Biochemist: How does a small helical protein hold on to a site that mixes alanines and aromatic rings with a long stretch rich in arginine and lysine? That is the problem posed by our target, a terminase small subunit from an unclassified Neferthenavirus, or possibly one domain of it.

The target sequence is MTDHITDKAIWSATKAWYLTLNHGKAWDQLTEPERVAIRQEYLDYDQHRPRSAHALRADLRKARIDIEILQRKLDAANAKIARFEASRELAAALAEDAEGTCP

The starting minibinder is SLAELEGLSEEELLEAALIRYYEFVDEAEDMVEESLEDVDEEYVEVAEEHVEEIKEEGVEEILEGGPEMVQEIMQDAFYRIQETIEVILAYAA

Here is the predicted structure of the unmutated complex.
């Protein structure tokens, strides 16, 4: 159900693909029939585009995704530690002020 | 001459190529957002970082290869961004 490509996603891909071509008209200057024809060309391109080297790139992207997620978790843990350390230092400082001893 | 044409207007052609490239990248980023709209945010953020790298690599390739390369660089970037979307969709499924 989410594996069905939305109509908006297809139009966005078509527009982005069109911008990679040597064209004489800006997208906004095209008529609706012209845009529909270009969309059909994009769908044909997408169906036939080569997917060589996909497995290696997928493995590398997966490894990078795992690393990036772990880095974000590490950053969050470090921020939590820093907050605890700051809170303890503030509490200690306030406790010393409250005792009010001056030599 | 060929050299004169390229040398005399190289800076202007390069600027136009970069403008065209950034217009394409803006639309490609919209494509990513719409293609991954039902995907968990953590995967979308990673996809966007990969797309940013592809964008930066394309800028470097245009600067190194010259404005005449912009079409091939955009077509390759589009292909790489599509691969990123497919990998994320398969991984998040």
């Amino acid at each position: 159900m989410t594996d069905h490509i939305t109509d908006k996603a297809i139009w966005s891909a078509t527009k982005a693909w069109y911008l990679t071509l040597n064209h004489g008209k800006a997208w906004d200057q095209l008529t609706e029939p012209e845009r529909v024809a270009i969309r059909q060309e994009y769908l044909d391109y997408d169906q036939h585009r080569p997917r060589s080297a996909h497995a290696l790139r997928a493995d590398l992207r997966k490894a990078r995704i795992d690393i990036e997620i772990l880095q974000r978790k590490l950053d969050a843990a470090n921020a939590k530690i820093a907050r605890f350390e700051a809170s303890r230092e503030l509490a200690a400082a306030l406790a010393e002020d409250a005792e009010g001893t001056c030599p | 001459s060929l050299a004169e044409l390229e040398g005399l207007s190289e800076e202007e052609l390069l600027e136009a190529a970069l403008i065209r490239y950034y217009e394409f990248v803006d639309e490609a980023e919209d494509m990513v957002e719409e293609s991954l709209e039902d995907v968990d945010e953590e995967y979308v953020e990673v996809a966007e970082e990969h797309v940013e790298e592809i964008k930066e690599e394309g800028v470097e390739e245009i600067l190194e290869g010259g404005p005449e390369m912009v079409q091939e660089i955009m077509q390759d970037a589009f292909y790489r961004i599509q691969e990123t979307i497919e990998v994320i969709l398969a991984y998040a499924a």

Structural biologist: Every structure and binding effect here is computed, with none measured at the bench. Helices 2, 3 and 4 of the binder face the target, and each trial changes the best design so far, the incumbent.

Biochemist: True or false: with R20L, the binder no longer binds as well as the starting design.

Structural biologist: True, it is predicted to bind far less well. Binder Arg20, on helix 2, hydrogen-bonds to the backbone of target Leu21. A leucine side chain cannot do that, which may be why the variant has no reliable placement.

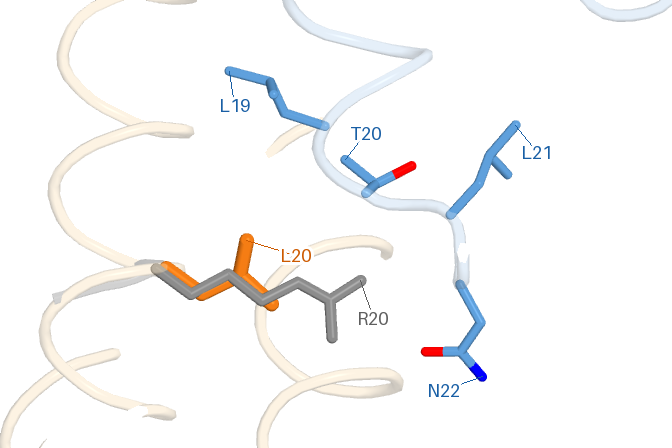
R20L laid onto the earlier pose, with the old side chain gray, the new one orange, and target Leu19, Thr20, Leu21 and Asn22 blue. Only one of the repeated predictions is pictured each time, with dashes for its possible hydrogen bonds; the text counts only contacts that most of the models share.

Biochemist: Is Q71R/F78L/I88V something I'd regret ordering?

Structural biologist: Probably; predicted binding gets much worse. On the incumbent's helix 4, Gln71 hydrogen-bonds to target Asn22, Phe78 nestles among target Ala16, Trp17, Tyr42 and Tyr45, and Ile88 meets target Ile65. Smaller side chains may leave gaps, but the new arrangement is uncertain and no single change can be blamed.

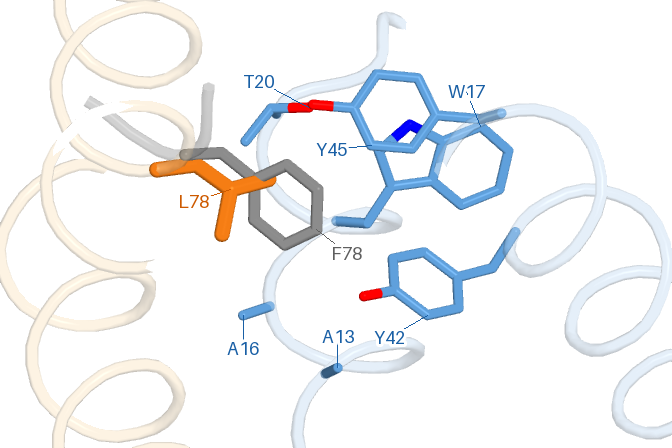
F78L among target Ala16, Trp17, Tyr42 and Tyr45.

Biochemist: Which direction does affinity move with E42M?

Structural biologist: Downward, in the prediction. Binder Glu42, on helix 3, only grazes target Ile69, whereas methionine lies against target Arg72 and Lys73. Removing a negative charge near those basic residues plausibly costs more than the packing returns.

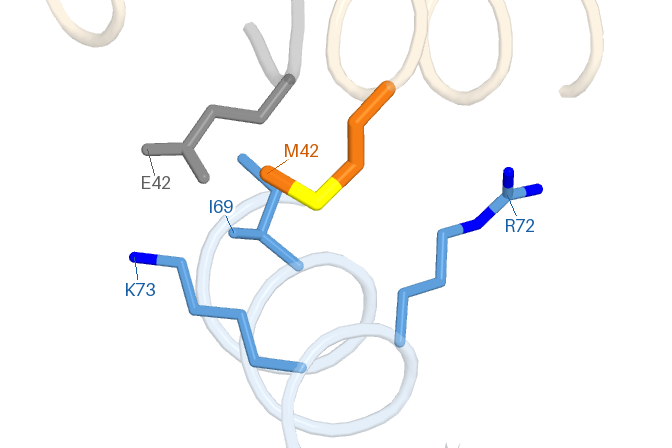
E42M beside target Ile69, Arg72 and Lys73.

Biochemist: Would you expect F24Y/F78I/Y91G to destabilise the complex?

Structural biologist: Yes, the modelled complex is greatly destabilised, with no trustworthy geometry. The changes touch three aromatic contacts of the binder: Phe24 on target Ala16 and Thr20, Phe78 in its aromatic pocket, and Tyr91, which leans on target Lys62 and hydrogen-bonds to target Asp66. Their separate costs are unknown.

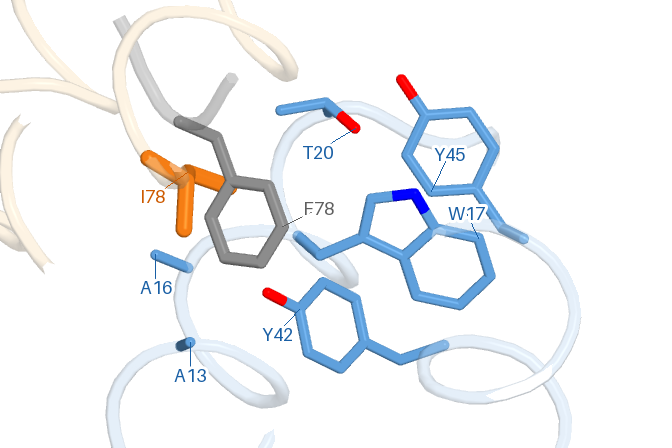
F78I with target Ala16, Trp17, Tyr42 and Tyr45.

Biochemist: Would the R80E variant bind less well than the incumbent?

Structural biologist: No, it is predicted to bind about as well. Binder Arg80, on helix 4, hardly reaches target Arg61, while glutamate forms salt bridges with target Arg57 and Arg61. However, binder Glu86 loses its bridge to target Arg51, perhaps offsetting the gain. The starting design stays.

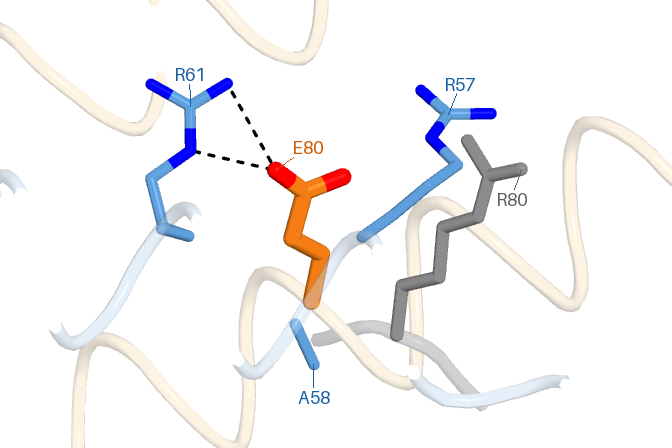
R80E near target Arg57, Ala58 and Arg61.

Biochemist: Would F24I/E53K/E86D strengthen the binder's grip?

Structural biologist: No, the computed grip weakens. Binder Ile24 keeps target Thr20 but trades Ala16 for Leu19. Lysine at binder position 53 forfeits the salt bridge to target Arg64, and the shorter Asp86 holds target Arg49 but not Arg51. Poorer charge pairing is a reasonable suspect, though nothing isolates it.

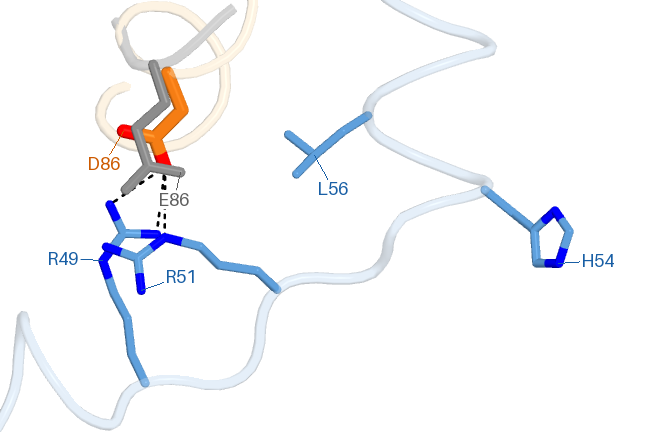
E86D near target Arg49 and Arg51.

Biochemist: True or false: with Y91E, the binder falls behind the incumbent.

Structural biologist: False; predicted binding is about equal, so the change is not kept. Binder Glu91 forms a salt bridge with target Lys62, but sits near target Asp66, the tyrosine's former hydrogen-bond partner. Attraction and repulsion may roughly cancel.

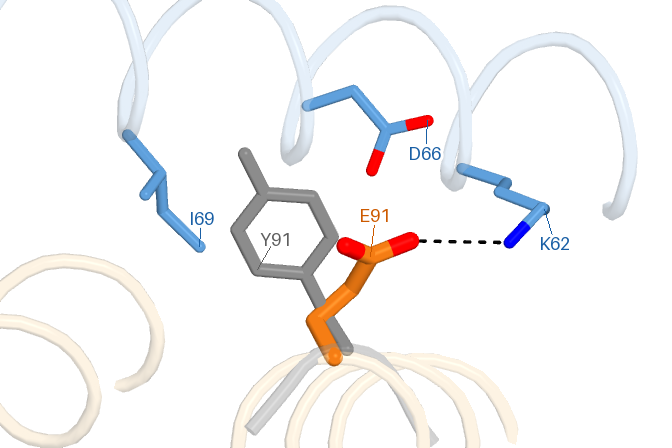
Y91E by target Lys62, Asp66 and Ile69, with the old binder laid onto the new pose.

Biochemist: Would I regret ordering M31R/F78D/E86N?

Structural biologist: Probably; binding is predicted to be far worse, and no dependable pose emerges. Binder Met31 normally covers target Ser12 and Ala13, and Phe78 fills the aromatic pocket, so both new charges would likely be costly to bury. Binder Asn86 also lacks the charge that pairs with target Arg49 and Arg51. Any of these could contribute.

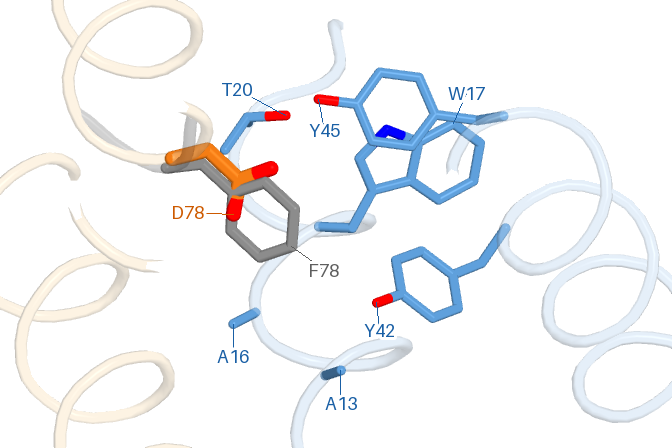
F78D laid onto the earlier pose, among target Ala16, Trp17, Tyr42 and Tyr45.

Biochemist: Which way does affinity go with R20V?

Structural biologist: Sharply downward, by prediction, and the binder's position becomes unclear. Like leucine, valine cannot replace the arginine's hydrogen bond to the backbone of target Leu21. That suggests this design needs reach or polarity there.

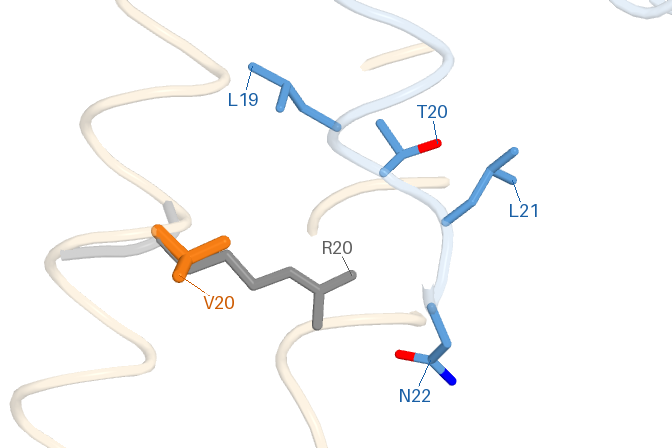
R20V laid onto the earlier pose, beside target Leu21 and Asn22.

Biochemist: Would you expect E27A/Q82E/V87F to destabilise the complex?

Structural biologist: No, the complex is predicted to be more stable, and this becomes the incumbent. Binder Ala27 gives up a salt bridge to target Lys15 but still rests against it and Ala16. Binder Glu82 keeps the glutamine's hydrogen bond to target Tyr42 and adds a bridge to target Arg49, despite the target's nearby Asp46. Binder Phe87 lies across target Ala58 and Arg61, where valine scarcely reaches Ala58. The new charge pair and fuller packing may both help, but the credit belongs to the set.

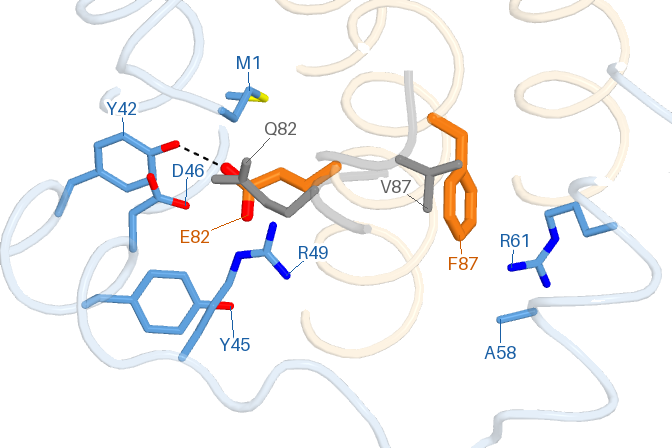
Q82E and V87F with target Tyr42, Asp46, Arg49, Ala58 and Arg61.

Biochemist: On this background, would R20L bind less well than the incumbent?

Structural biologist: Yes, far less well in the model, with no settled binding mode. Here binder Arg20 hydrogen-bonds to target Asn22 as well as the Leu21 backbone. Leucine can supply neither bond, which probably matters.

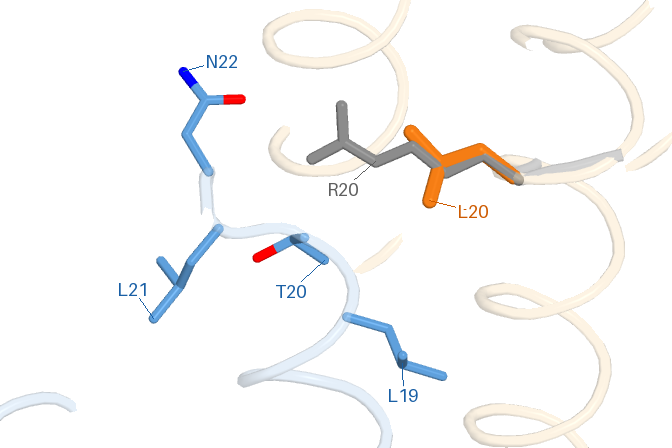
R20L laid onto the incumbent's pose, next to target Leu21 and Asn22.

Biochemist: Would Y43S tighten the grip?

Structural biologist: No, predicted binding stays roughly where it is, and the incumbent stands. On binder helix 3, serine still touches target Ile69, as tyrosine does, while binder Asp40 gains a bridge to target Lys73. The ring seems dispensable.

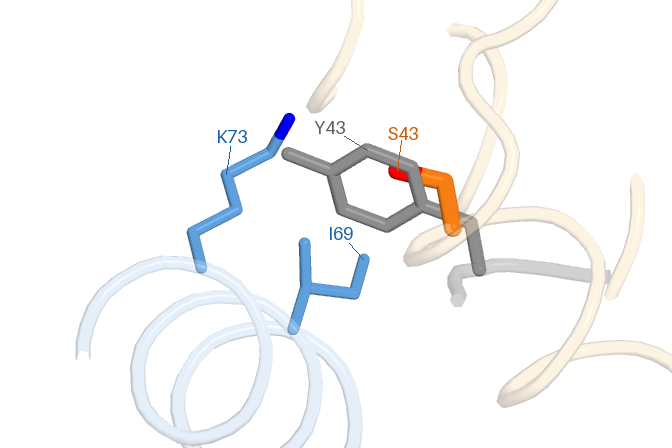
Y43S beside target Ile69 and Lys73.

Biochemist: True or false: adding R80E to this incumbent makes it bind less well.

Structural biologist: False; it is now predicted to bind better, and the change is carried forward. In this background binder Arg80 sits close to target Arg61, positive against positive. Glutamate turns that into a salt bridge, while binder Glu53 and Glu57 gain bridges to target Arg61 and Arg57, respectively. Binder Glu86 again loses target Arg51, but this time there is a repulsion to relieve, which may explain the different outcome.

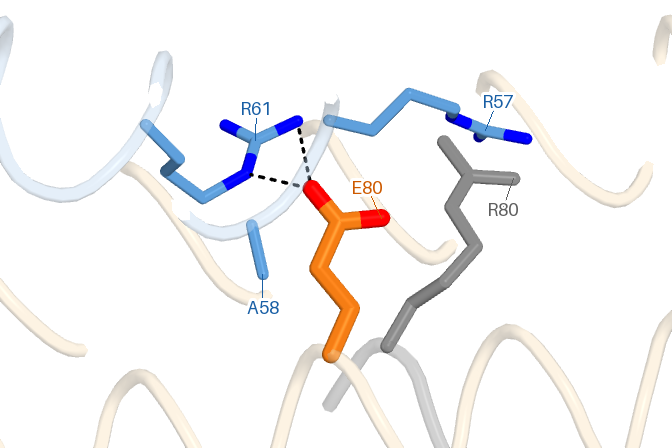
R80E facing target Arg57, Ala58 and Arg61.

Biochemist: Is E61W an order I'd regret?

Structural biologist: Probably; computed binding gets worse. Binder Glu61, on helix 3, forms a salt bridge with target Arg57. Tryptophan lies against the same arginine, but its broad ring apparently cannot make up for the missing charge.

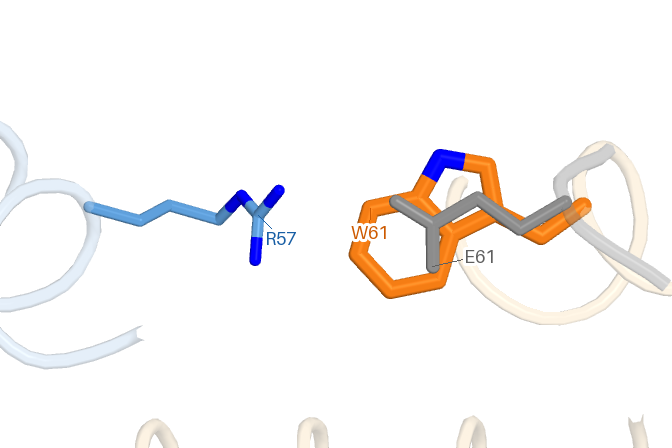
E61W beside target Arg57.

Biochemist: Where does affinity move with S35E/E80V/Y91E?

Structural biologist: Downward, the prediction says. Binder position 35 only skims the target with either residue. Binder Val80 drops the bridge to target Arg61, and Glu91 replaces a hydrogen bond to target Asp66 with like charges, this time without a bridge to target Lys62. Both look unfavourable, though their shares cannot be separated.

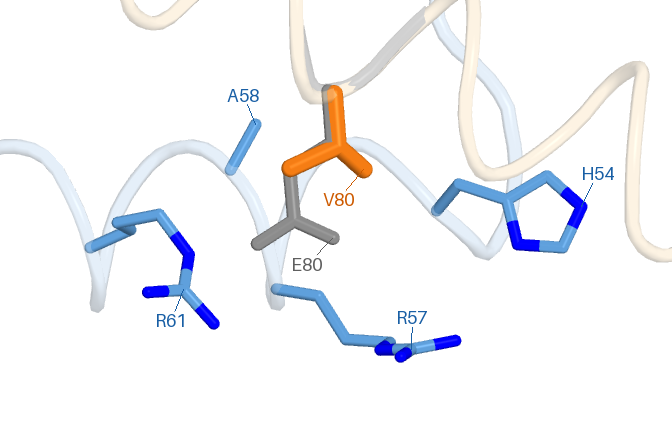
E80V near target His54, Arg57, Ala58 and Arg61.

Biochemist: Should I expect E53H to destabilise the complex?

Structural biologist: Yes, it is expected to be less stable. Binder Glu53 bridges target Arg61 and Arg64, whereas histidine finds no lasting partner. Neighbouring binder His50 also loses its hydrogen bonds to target Arg61 and Glu68, so the glutamate may organise a wider network.

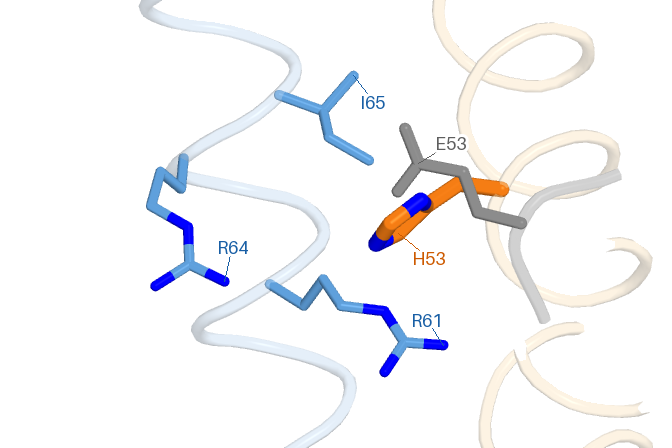
E53H with target Arg61, Arg64 and Ile65.

Biochemist: Would the M74K variant bind less well than the incumbent?

Structural biologist: No, it is predicted to bind better, and it takes over. Binder Met74, on helix 4, rests on target Thr20. Lysine preserves that contact and adds a hydrogen bond to the backbone of target Leu19. Its amine probably suits an exposed carbonyl near the end of that target helix, although binder Arg20 loses its bond to target Leu21.

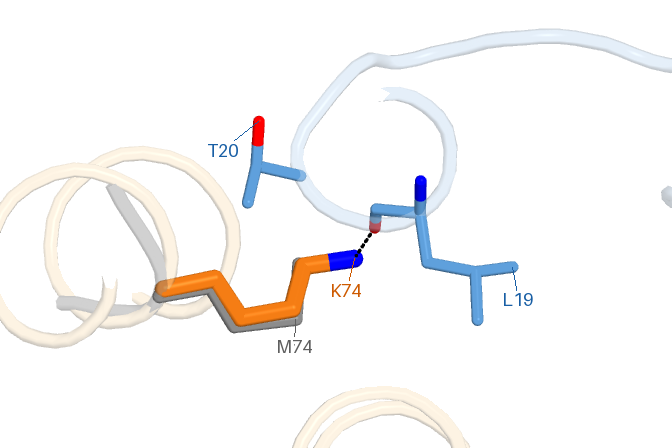
M74K beside target Leu19 and Thr20.

Biochemist: Which design comes out best overall?

Structural biologist: The one carrying E27A/M74K/R80E/Q82E/V87F. It is predicted to bind far better than the start, with a confidently modelled interface.

Its sequence is SLAELEGLSEEELLEAALIRYYEFVDAAEDMVEESLEDVDEEYVEVAEEHVEEIKEEGVEEILEGGPEMVQEIKQDAFYEIEETIEFILAYAA

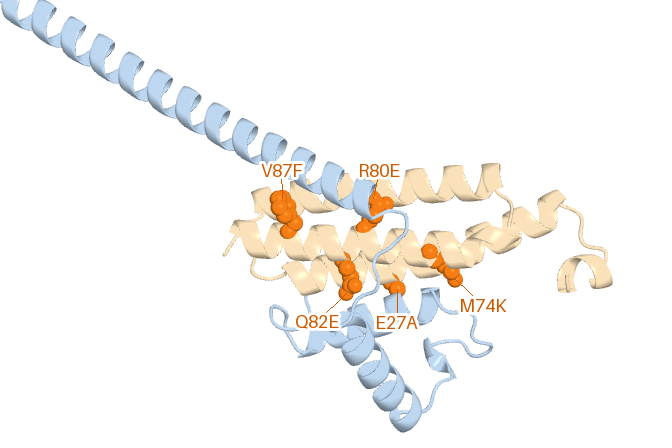
The whole final complex, with the target pale blue, the binder pale orange and the side chains that differ from the start as orange spheres.

Biochemist: So what does this target want from a binder?

Structural biologist: The predictions favour acidic side chains along its basic stretch. Binder Glu53, Glu57, Glu61 and Glu80 surround target Arg57, Arg61 and Arg64, while binder Glu82, Glu83 and Glu86 pair with target Arg49. Single changes support glutamate at 53, 61 and 80, although the benefit at 80 depends on the background.

They also favour nonpolar cover for the target's alanines and aromatic rings, supplied by binder Phe24, Ala27, Met31 and Phe78. Every variant lacking Phe78 fares far worse, though always alongside other changes. Further along, binder Phe87 ends up against target Lys62 and Ile65. Near target Leu19 to Asn22, long hydrogen-bond donors are preferred: lysine at binder position 74, and arginine at 20, whose importance is untested once Lys74 is present.

Binder positions 43 and 91 look more tolerant. What the predictions discourage is a branched aliphatic residue at 20, a positive charge crowding target Arg61, and trading a glutamate near the target's basic residues for neutral bulk.